Designing a nanobody against an SCP2 domain protein

The site on this SCP2 domain-containing protein from Actinomycetota poses a mixed chemical problem. A binder has to cover nonpolar helical surface while accommodating the exposed backbone and charged side chains around it. Every structure and binding effect described here is computed, and none is an experimental measurement.

Target: MSPGSGSESVAEPSGITALIDGLVRQNLRRDPTRRLLRADVVTIEAVDADVSVSILPSDGGIAVVDGRDPGARVVVSASSTKLLELAGAPLRFGLPDVFSRAGRAVIGDLLARRIRVRGLVRHLGTVRRLTVLLSAR

Starting nanobody: QVQLQESGGGLVQPGGSLRLSCAASGSISSALAMGWYRQPPGKQREWVATIFADGLELYADSVKGRFAISRDNAKNTVYLQMNDLKPEDTAVYYCNAIGKKGNSWGQGTQVTVSS

Modelled complex:
């Protein structure tokens, strides 16, 4: 990836990319410890909208861009509704809170594969940091 | 696919107010979330506010307390009430439906805040 090469990359971002970018920027301003580690490359797929968003740690911050990143350690796939429900769920230790109704609903969605997380077990630290970074709470 | 048309922009002095409207050609009750975005001059489009189907509202910190998003499903319309406007709010404002297939942005509506 090159900062200067992207005339094709200057297309207007999807609405979900712009939303995620906004959440990332404001959550980092509120709490700089919500950051990702350098290797935490993540892709989010909103399968009902047929769009993907990648979150890339970079020098000076985090980049949020349209599209899949083939190097993503973690790929979260769900409908837009489920992604928003995940962002709104209460967290305990960076994961959905099983003692809340909303947290249990997210766990049920994982079990039913309505939310799919590639790399959940192998990269749990990345998953936890991503969940905290994107939390609307 | 729902088609969206923004209106209500204009020129206003700092401290003033505007109400933007986003009229949809189809029912927005099936949309999972509706959002307002803005593109300041020479900058990338940025998120402003979202209203979810369950009524939850989210705002960018730069507009929280000053802007209010609402929806009227009977009129297939989403609104953005903008109060206490500042020069940094100057931008073309767009609405978009989150969770709908396709990434279609309309022409937007220009808001200019200048003394």
């Amino acid at each position: 990836m090159s900062p200067g090469s992207g005339s094709e990359s200057v297309a207007e971002p999807s609405g979900i990319t712009a939303l995620i970018d906004g959440l990332v920027r404001q959550n980092l301003r509120r709490d700089p410890t919500r950051r990702l580690l350098r290797a935490d490359v993540v892709t989010i797929e909103a399968v009902d909208a047929d769009v993907s968003v990648s979150i890339l740690p970079s020098d000076g911050g985090i980049a949020v861009v349209d599209g899949r990143d083939p190097g993503a350690r973690v790929v979260v796939s769900a409908s837009s509704t489920k992604l928003l429900e995940l962002a709104g769920a209460p967290l305990r230790f960076g994961l959905p809170d099983v003692f809340s109704r909303a947290g249990r609903a997210v766990i049920g969605d994982l079990l039913a594969r309505r939310i799919r997380v590639r790399g959940l077990v192998r990269h749990l630290g990345t998953v936890r940091r991503l969940t905290v970074l994107l939390s609307a709470r | 696919q729902v088609q969206l048309q923004e209106s209500g922009g204009g020129l206003v002095q700092p401290g003033g107010s505007l109400r933007l409207s986003c009229a949809a050609s189809g029912s927005i009750s099936s949309a999972l979330a509706m959002g307002w975005y803005r593109q300041p001059p020479g900058k990338q489009r940025e998120w402003v506010a979202t209203i979810f189907a369950d009524g939850l509202e989210l705002y960018a910190d730069s507009v929280k307390g000053r802007f209010a998003i609402s929806r009227d499903n009977a009129k297939n319309t989403v609104y953005l009430q903008m109060n206490d406007l500042k020069p940094e709010d100057t931008a073309v404002y767009y609405c978009n439906a989150i969770g709908k297939k396709g990434n279609s942005w309309g022409q937007g509506t220009q808001v200019t805040v200048s003394s």

Numbering is sequential along each chain and follows no antibody scheme. Initially, binder Trp47 lies against target Leu19, Gly22 and Leu23, binder Tyr37 hydrogen-bonds to the backbone of target Gly15, and binder Arg45 and Asp61 form salt bridges with target Glu12 and Arg30, respectively. Each design changes the running best, at first the starting nanobody, and is compared with it.

Design 1. What do A53S and G99L do? Ala53 in CDR2 has no lasting contact, and Gly99 in CDR3 grazes target Asp48, Ala49 and Ser80.

Result: Predicted binding is about the same, and neither change is kept. The pose shifts, but neither new side chain steadily engages the target, which may explain the indifference.

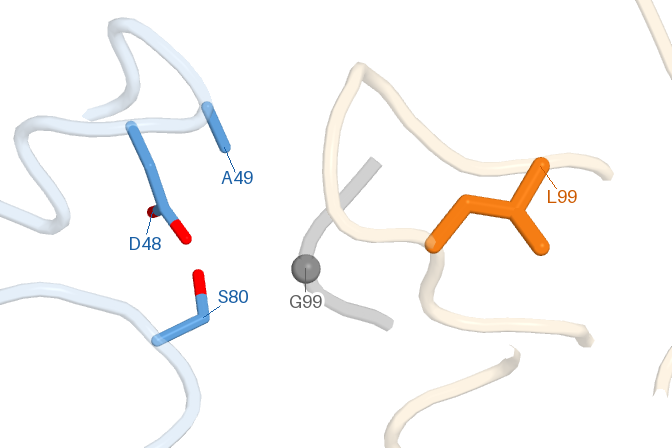
G99L near target Asp48, Ala49 and Ser80, with the old residue gray, the new one orange and the target blue. These views use one predicted model apiece and draw its polar contacts as dashes; the text counts only contacts that most of the models share.

Design 2. How do L32N, G99N and K100Y fare? Leu32 in CDR1 brushes target Asp48 and Ser80. Gly99 grazes both and, like its neighbor Lys100, target Ala49.

Result: The calculation strongly disfavors them. No reliable pose emerges, and the light original contacts do not explain why.

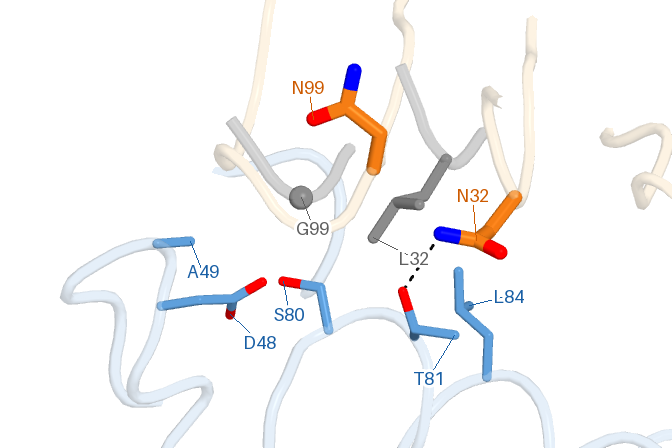
L32N and G99N with target Asp48, Ala49, Ser80, Thr81 and Leu84.

Design 3. Phe52 in CDR2 rests on target Leu84, and Asn103 in CDR3 on target Ser14. What follows from F52K and N103Y?

Result: A large predicted loss, with no dependable placement of the binder. Putting a charge against a leucine could be costly, though the bulky tyrosine may also contribute.

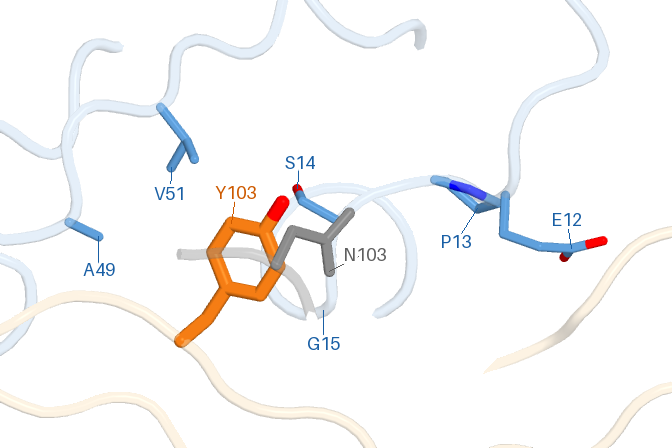
N103Y laid onto the earlier pose, near target Glu12, Pro13, Ser14 and Gly15.

Design 4. What about M34V with N103D? Met34 in CDR1 has no steady target partner, while Asn103 lies against target Ser14.

Result: A predicted gain makes this the running best. Val34 stays out of contact, while Asp103 keeps target Ser14 and adds a hydrogen bond to the Gly15 backbone. Binder Tyr37 moves its hydrogen bond to the backbone of target Leu19, which binder Phe52 now touches, and binder Gln44 bonds to target Arg25. A carboxylate is a good acceptor for a backbone NH and plausibly helps, although the two changes are not separated.

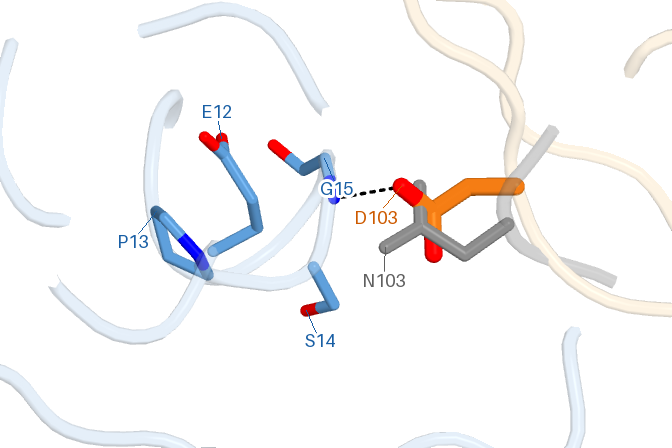
N103D beside target Glu12, Pro13, Ser14 and Gly15.

Design 5. In CDR3, Asn96 skims target Gly15, and Ile98 sits against target Gly15 and Ile16. What is the effect of N96M and I98K?

Result: By the model, this design is much less likely to bind, and its pose is unresolved. Lysine probably suits the nonpolar contact poorly, but losing Asn96 may matter too.

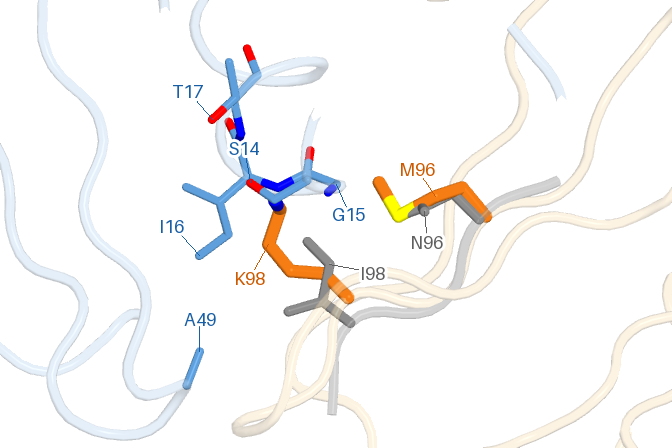
I98K and N96M laid onto the earlier pose, near target Ser14, Gly15 and Ile16.

Design 6. How does the pair T50F and I98T compare? Thr50 in CDR2 just reaches target Leu19, and Ile98 covers target Gly15 and Ile16.

Result: It is strongly disfavored by the calculation. Phe50 settles on target Leu19, but Thr98 retains only target Ile16, and binder Trp105 leaves target Ala18. Reduced nonpolar coverage at 98 or crowding by the new ring could be responsible.

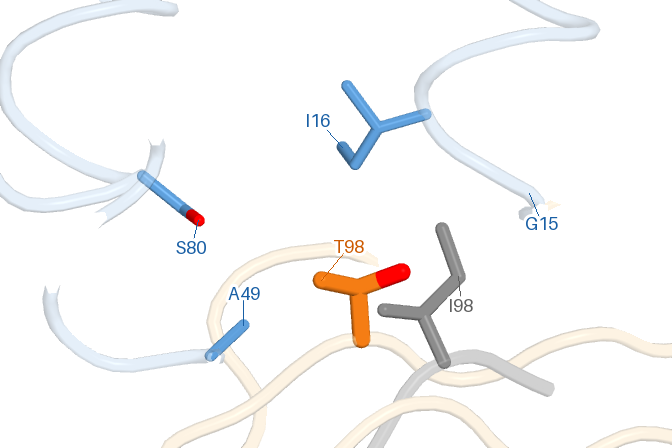
I98T with target Gly15, Ile16, Ala49 and Ser80.

Design 7. Leu56 in CDR2 leans on target Leu84, and Gly99 lightly meets target Ala49. What happens with L56Q and G99L?

Result: The calculation favors the pair, and both join the running best. The new residues keep the same contacts. Elsewhere, binder Leu32 gains target Ser80 and binder Leu58 gains target Ala136, while binder Gln44 loses its hydrogen bond. The benefit may therefore come indirectly, through small loop adjustments.

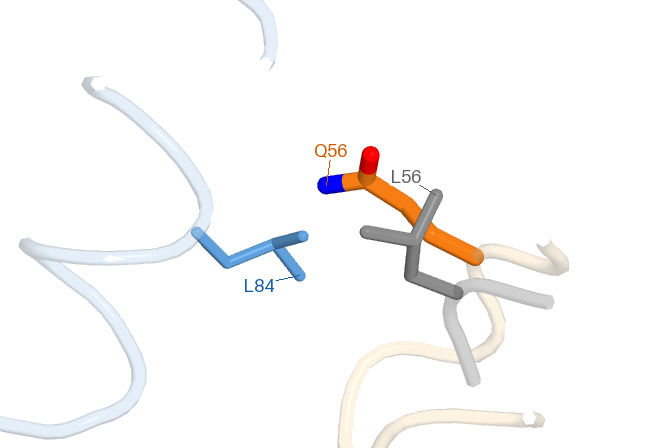
L56Q beside target Leu84.

Design 8. What do F52Y and L58V do in CDR2? Phe52 spans target Leu19 and Leu84, and Leu58 contacts target Ala136.

Result: They bring a predicted loss. Tyr52 keeps target Leu19 but trades Leu84 for Gly88 and Ala89, hydrogen-bonding to the latter's backbone. The shorter Val58 loses steady contact. The new bond apparently does not repay the lost nonpolar packing.

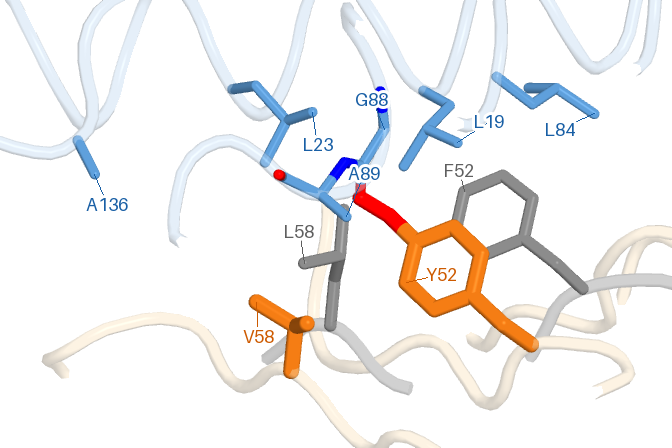
F52Y and L58V among target Leu19, Leu84, Gly88, Ala89 and Ala136.

Design 9. Gln56 touches target Leu84, Leu58 touches target Ala136, and Lys100 skirts target Asp48, Ala49 and Asp50. Where do Q56M, L58S and K100I lead?

Result: The model sees little difference, so the running best stands. Met56 reaches target Gly88 and Ala136, Ser58 hydrogen-bonds to that alanine's backbone, and Ile100 remains peripheral. Contacts gained and lost may roughly cancel.

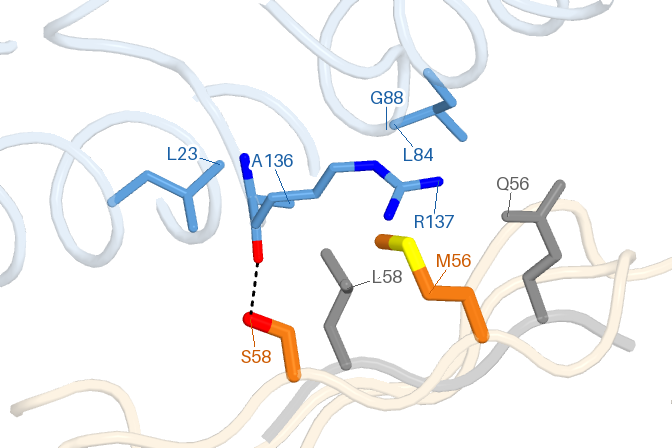
L58S and Q56M near target Leu84, Gly88 and Ala136.

Design 10. What comes of Y59N and D103L? The backbone of Tyr59 in CDR2 hydrogen-bonds to target Gln26, and Asp103 engages target Ser14 and Gly15.

Result: The predicted loss is large. The binder adopts a different pose, with Leu103 on target Leu84 and Glu85, and Asn59 just reaching target Gly15. Leucine's side chain cannot accept a hydrogen bond, so an anchor for the earlier pose may be gone.

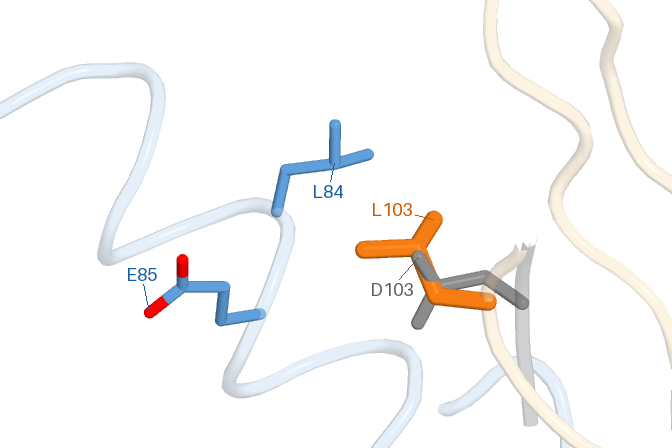
D103L near target Leu84 and Glu85, with the old binder laid onto the new pose.

Design 11. Leu32 rests on target Ala49 and Ser80, Leu58 on target Ala136, and Lys100 borders target Asp48, Ala49 and Asp50. How do L32E, L58R and K100E fare?

Result: Binding becomes less likely, by the model. Glu32 hydrogen-bonds to target Thr81 but lies close to target Asp48, which binder Glu100 also grazes. Arg58 keeps target Ala136. Repulsion between carboxylates is a likely cost.

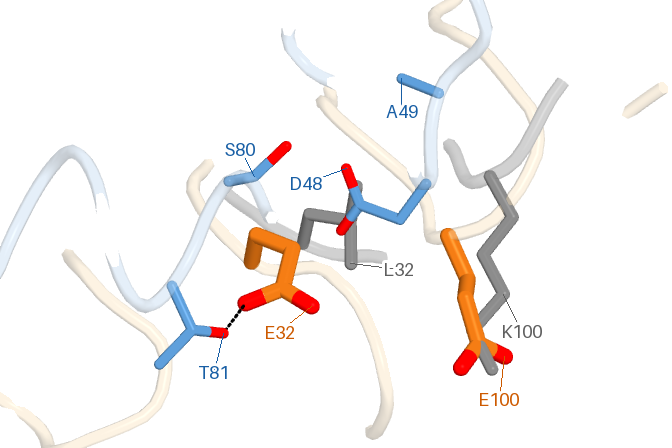
L32E and K100E with target Asp48, Ala49, Ser80 and Thr81.

Design 12. What about Q56R, N96L and I98N? Gln56 lies on target Leu84, Asn96 brushes target Gly15, and Ile98 presses against target Gly15 and Ile16.

Result: The calculation disfavors this set heavily. In a shifted pose, Leu96 meets target Gly15, but Arg56 only skims target Gly88, and Asn98 has just faint contact with target Gly15, Ile16 and Leu19. As in designs 5 and 6, a more polar residue at 98 may be the trouble.

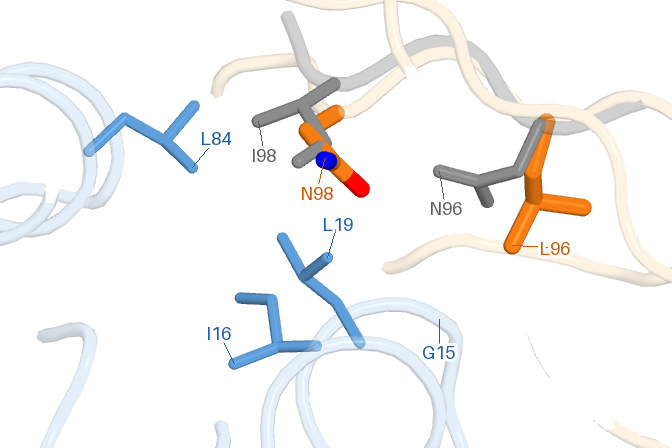
I98N and N96L near target Gly15, Ile16 and Leu19, with the old binder laid onto the new pose.

Design 13. In CDR2, Asp54 grazes target Leu84 and Glu57 has no steady partner, while Asp103 in CDR3 holds target Ser14 and Gly15. What do D54E, E57I and D103E do?

Result: This design is more likely to bind, by the model, and becomes the running best. Glu103 preserves the aspartate's contacts, Glu54 brushes target Thr81, and Ile57 remains unengaged. Binder Tyr37 returns to target Gly15, binder Leu32 exchanges target Ser80 for Asp48, and binder Phe52 leaves target Leu19. These exchanges do not clearly explain the gain.

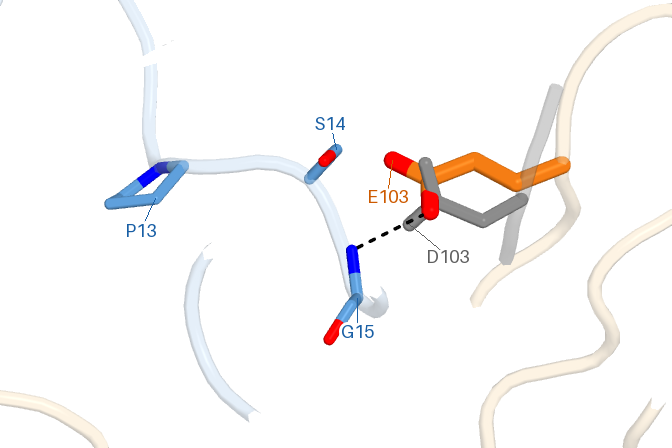
D103E beside target Pro13, Ser14 and Gly15.

Design 14. What is the effect of N96T and G102R in CDR3? Asn96 has a glancing contact with target Gly15, as Gly102 does with target Ala49.

Result: A large predicted loss follows. Neither new residue holds a contact, and binder Trp105 loses target Gly15, although binder Lys101 gains target Asp50. The original residues may support the loop's shape, which contacts alone cannot establish.

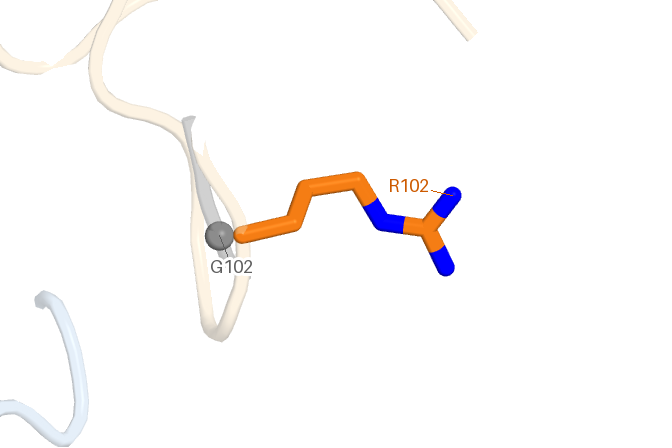
G102R, with no target residue close enough to be drawn.

Design 15. Leu32 lies against target Asp48 and Ala49, Glu54 skims target Thr81, and Glu103 engages target Ser14 and Gly15. What happens with L32I, E54N and E103R?

Result: The model makes binding far less likely. Ile32 keeps the same partners and Asn54 stays marginal. Arg103 lies on target Pro13 and Ser14 but lacks the bond to Gly15, so replacing an acceptor with a positively charged donor is the likeliest cause.

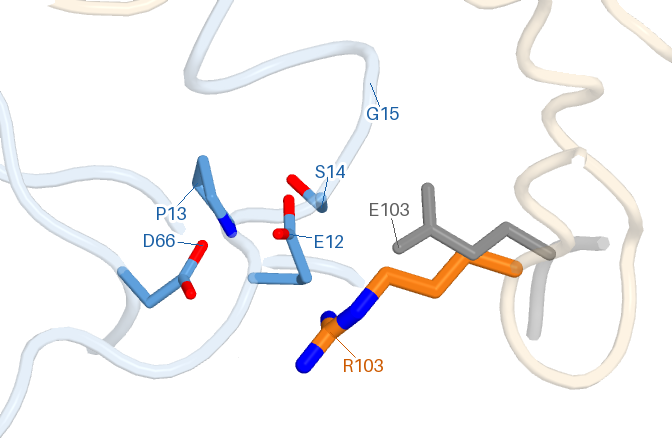
E103R near target Glu12, Pro13, Ser14 and Gly15.

The overall best is design 13, a large predicted gain over the start. It carries M34V, D54E, L56Q, E57I, G99L and N103E, and its interface is modelled with confidence.

Final nanobody: QVQLQESGGGLVQPGGSLRLSCAASGSISSALAVGWYRQPPGKQREWVATIFAEGQILYADSVKGRFAISRDNAKNTVYLQMNDLKPEDTAVYYCNAILKKGESWGQGTQVTVSS

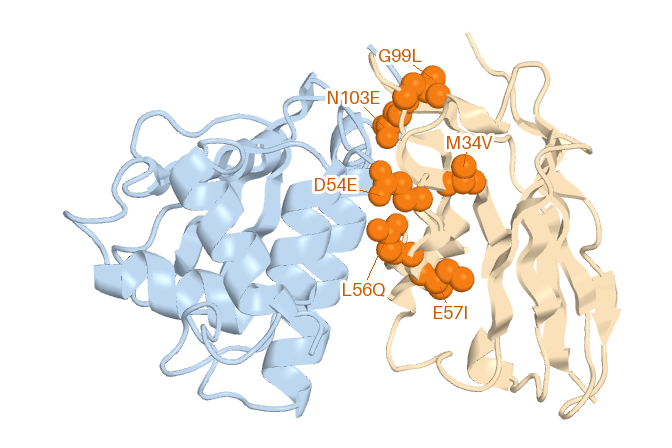
The final complex, with the target pale blue, the binder pale orange and side chains that differ from the start as orange spheres.

The predictions favor a binder that lays aromatic framework residues along the target helix: Tyr37 and Trp105 at target Gly15, and Trp47 over target Leu19, Gly22 and Leu23, with binder Asp61 meeting target Gln26 and Arg30. These positions were never varied, so their importance is inferred from contacts.

In the loops, the predictions favor Asp or Glu at 103 to hydrogen-bond with the target Gly15 backbone, Ile98 against target Ile16, and Phe52 against target Leu84. Binder Leu32 and Leu58 add nonpolar contact, though positions 56 and 58 tolerate some alternatives. Asn96 and Gly102 appear worth keeping despite their light contacts.

The calculations argue against polar replacements at 98, nonpolar, aromatic or positive residues at 103, lysine at 52, and acidic groups beside target Asp48. Because every design combines changes, each of these preferences remains an inference.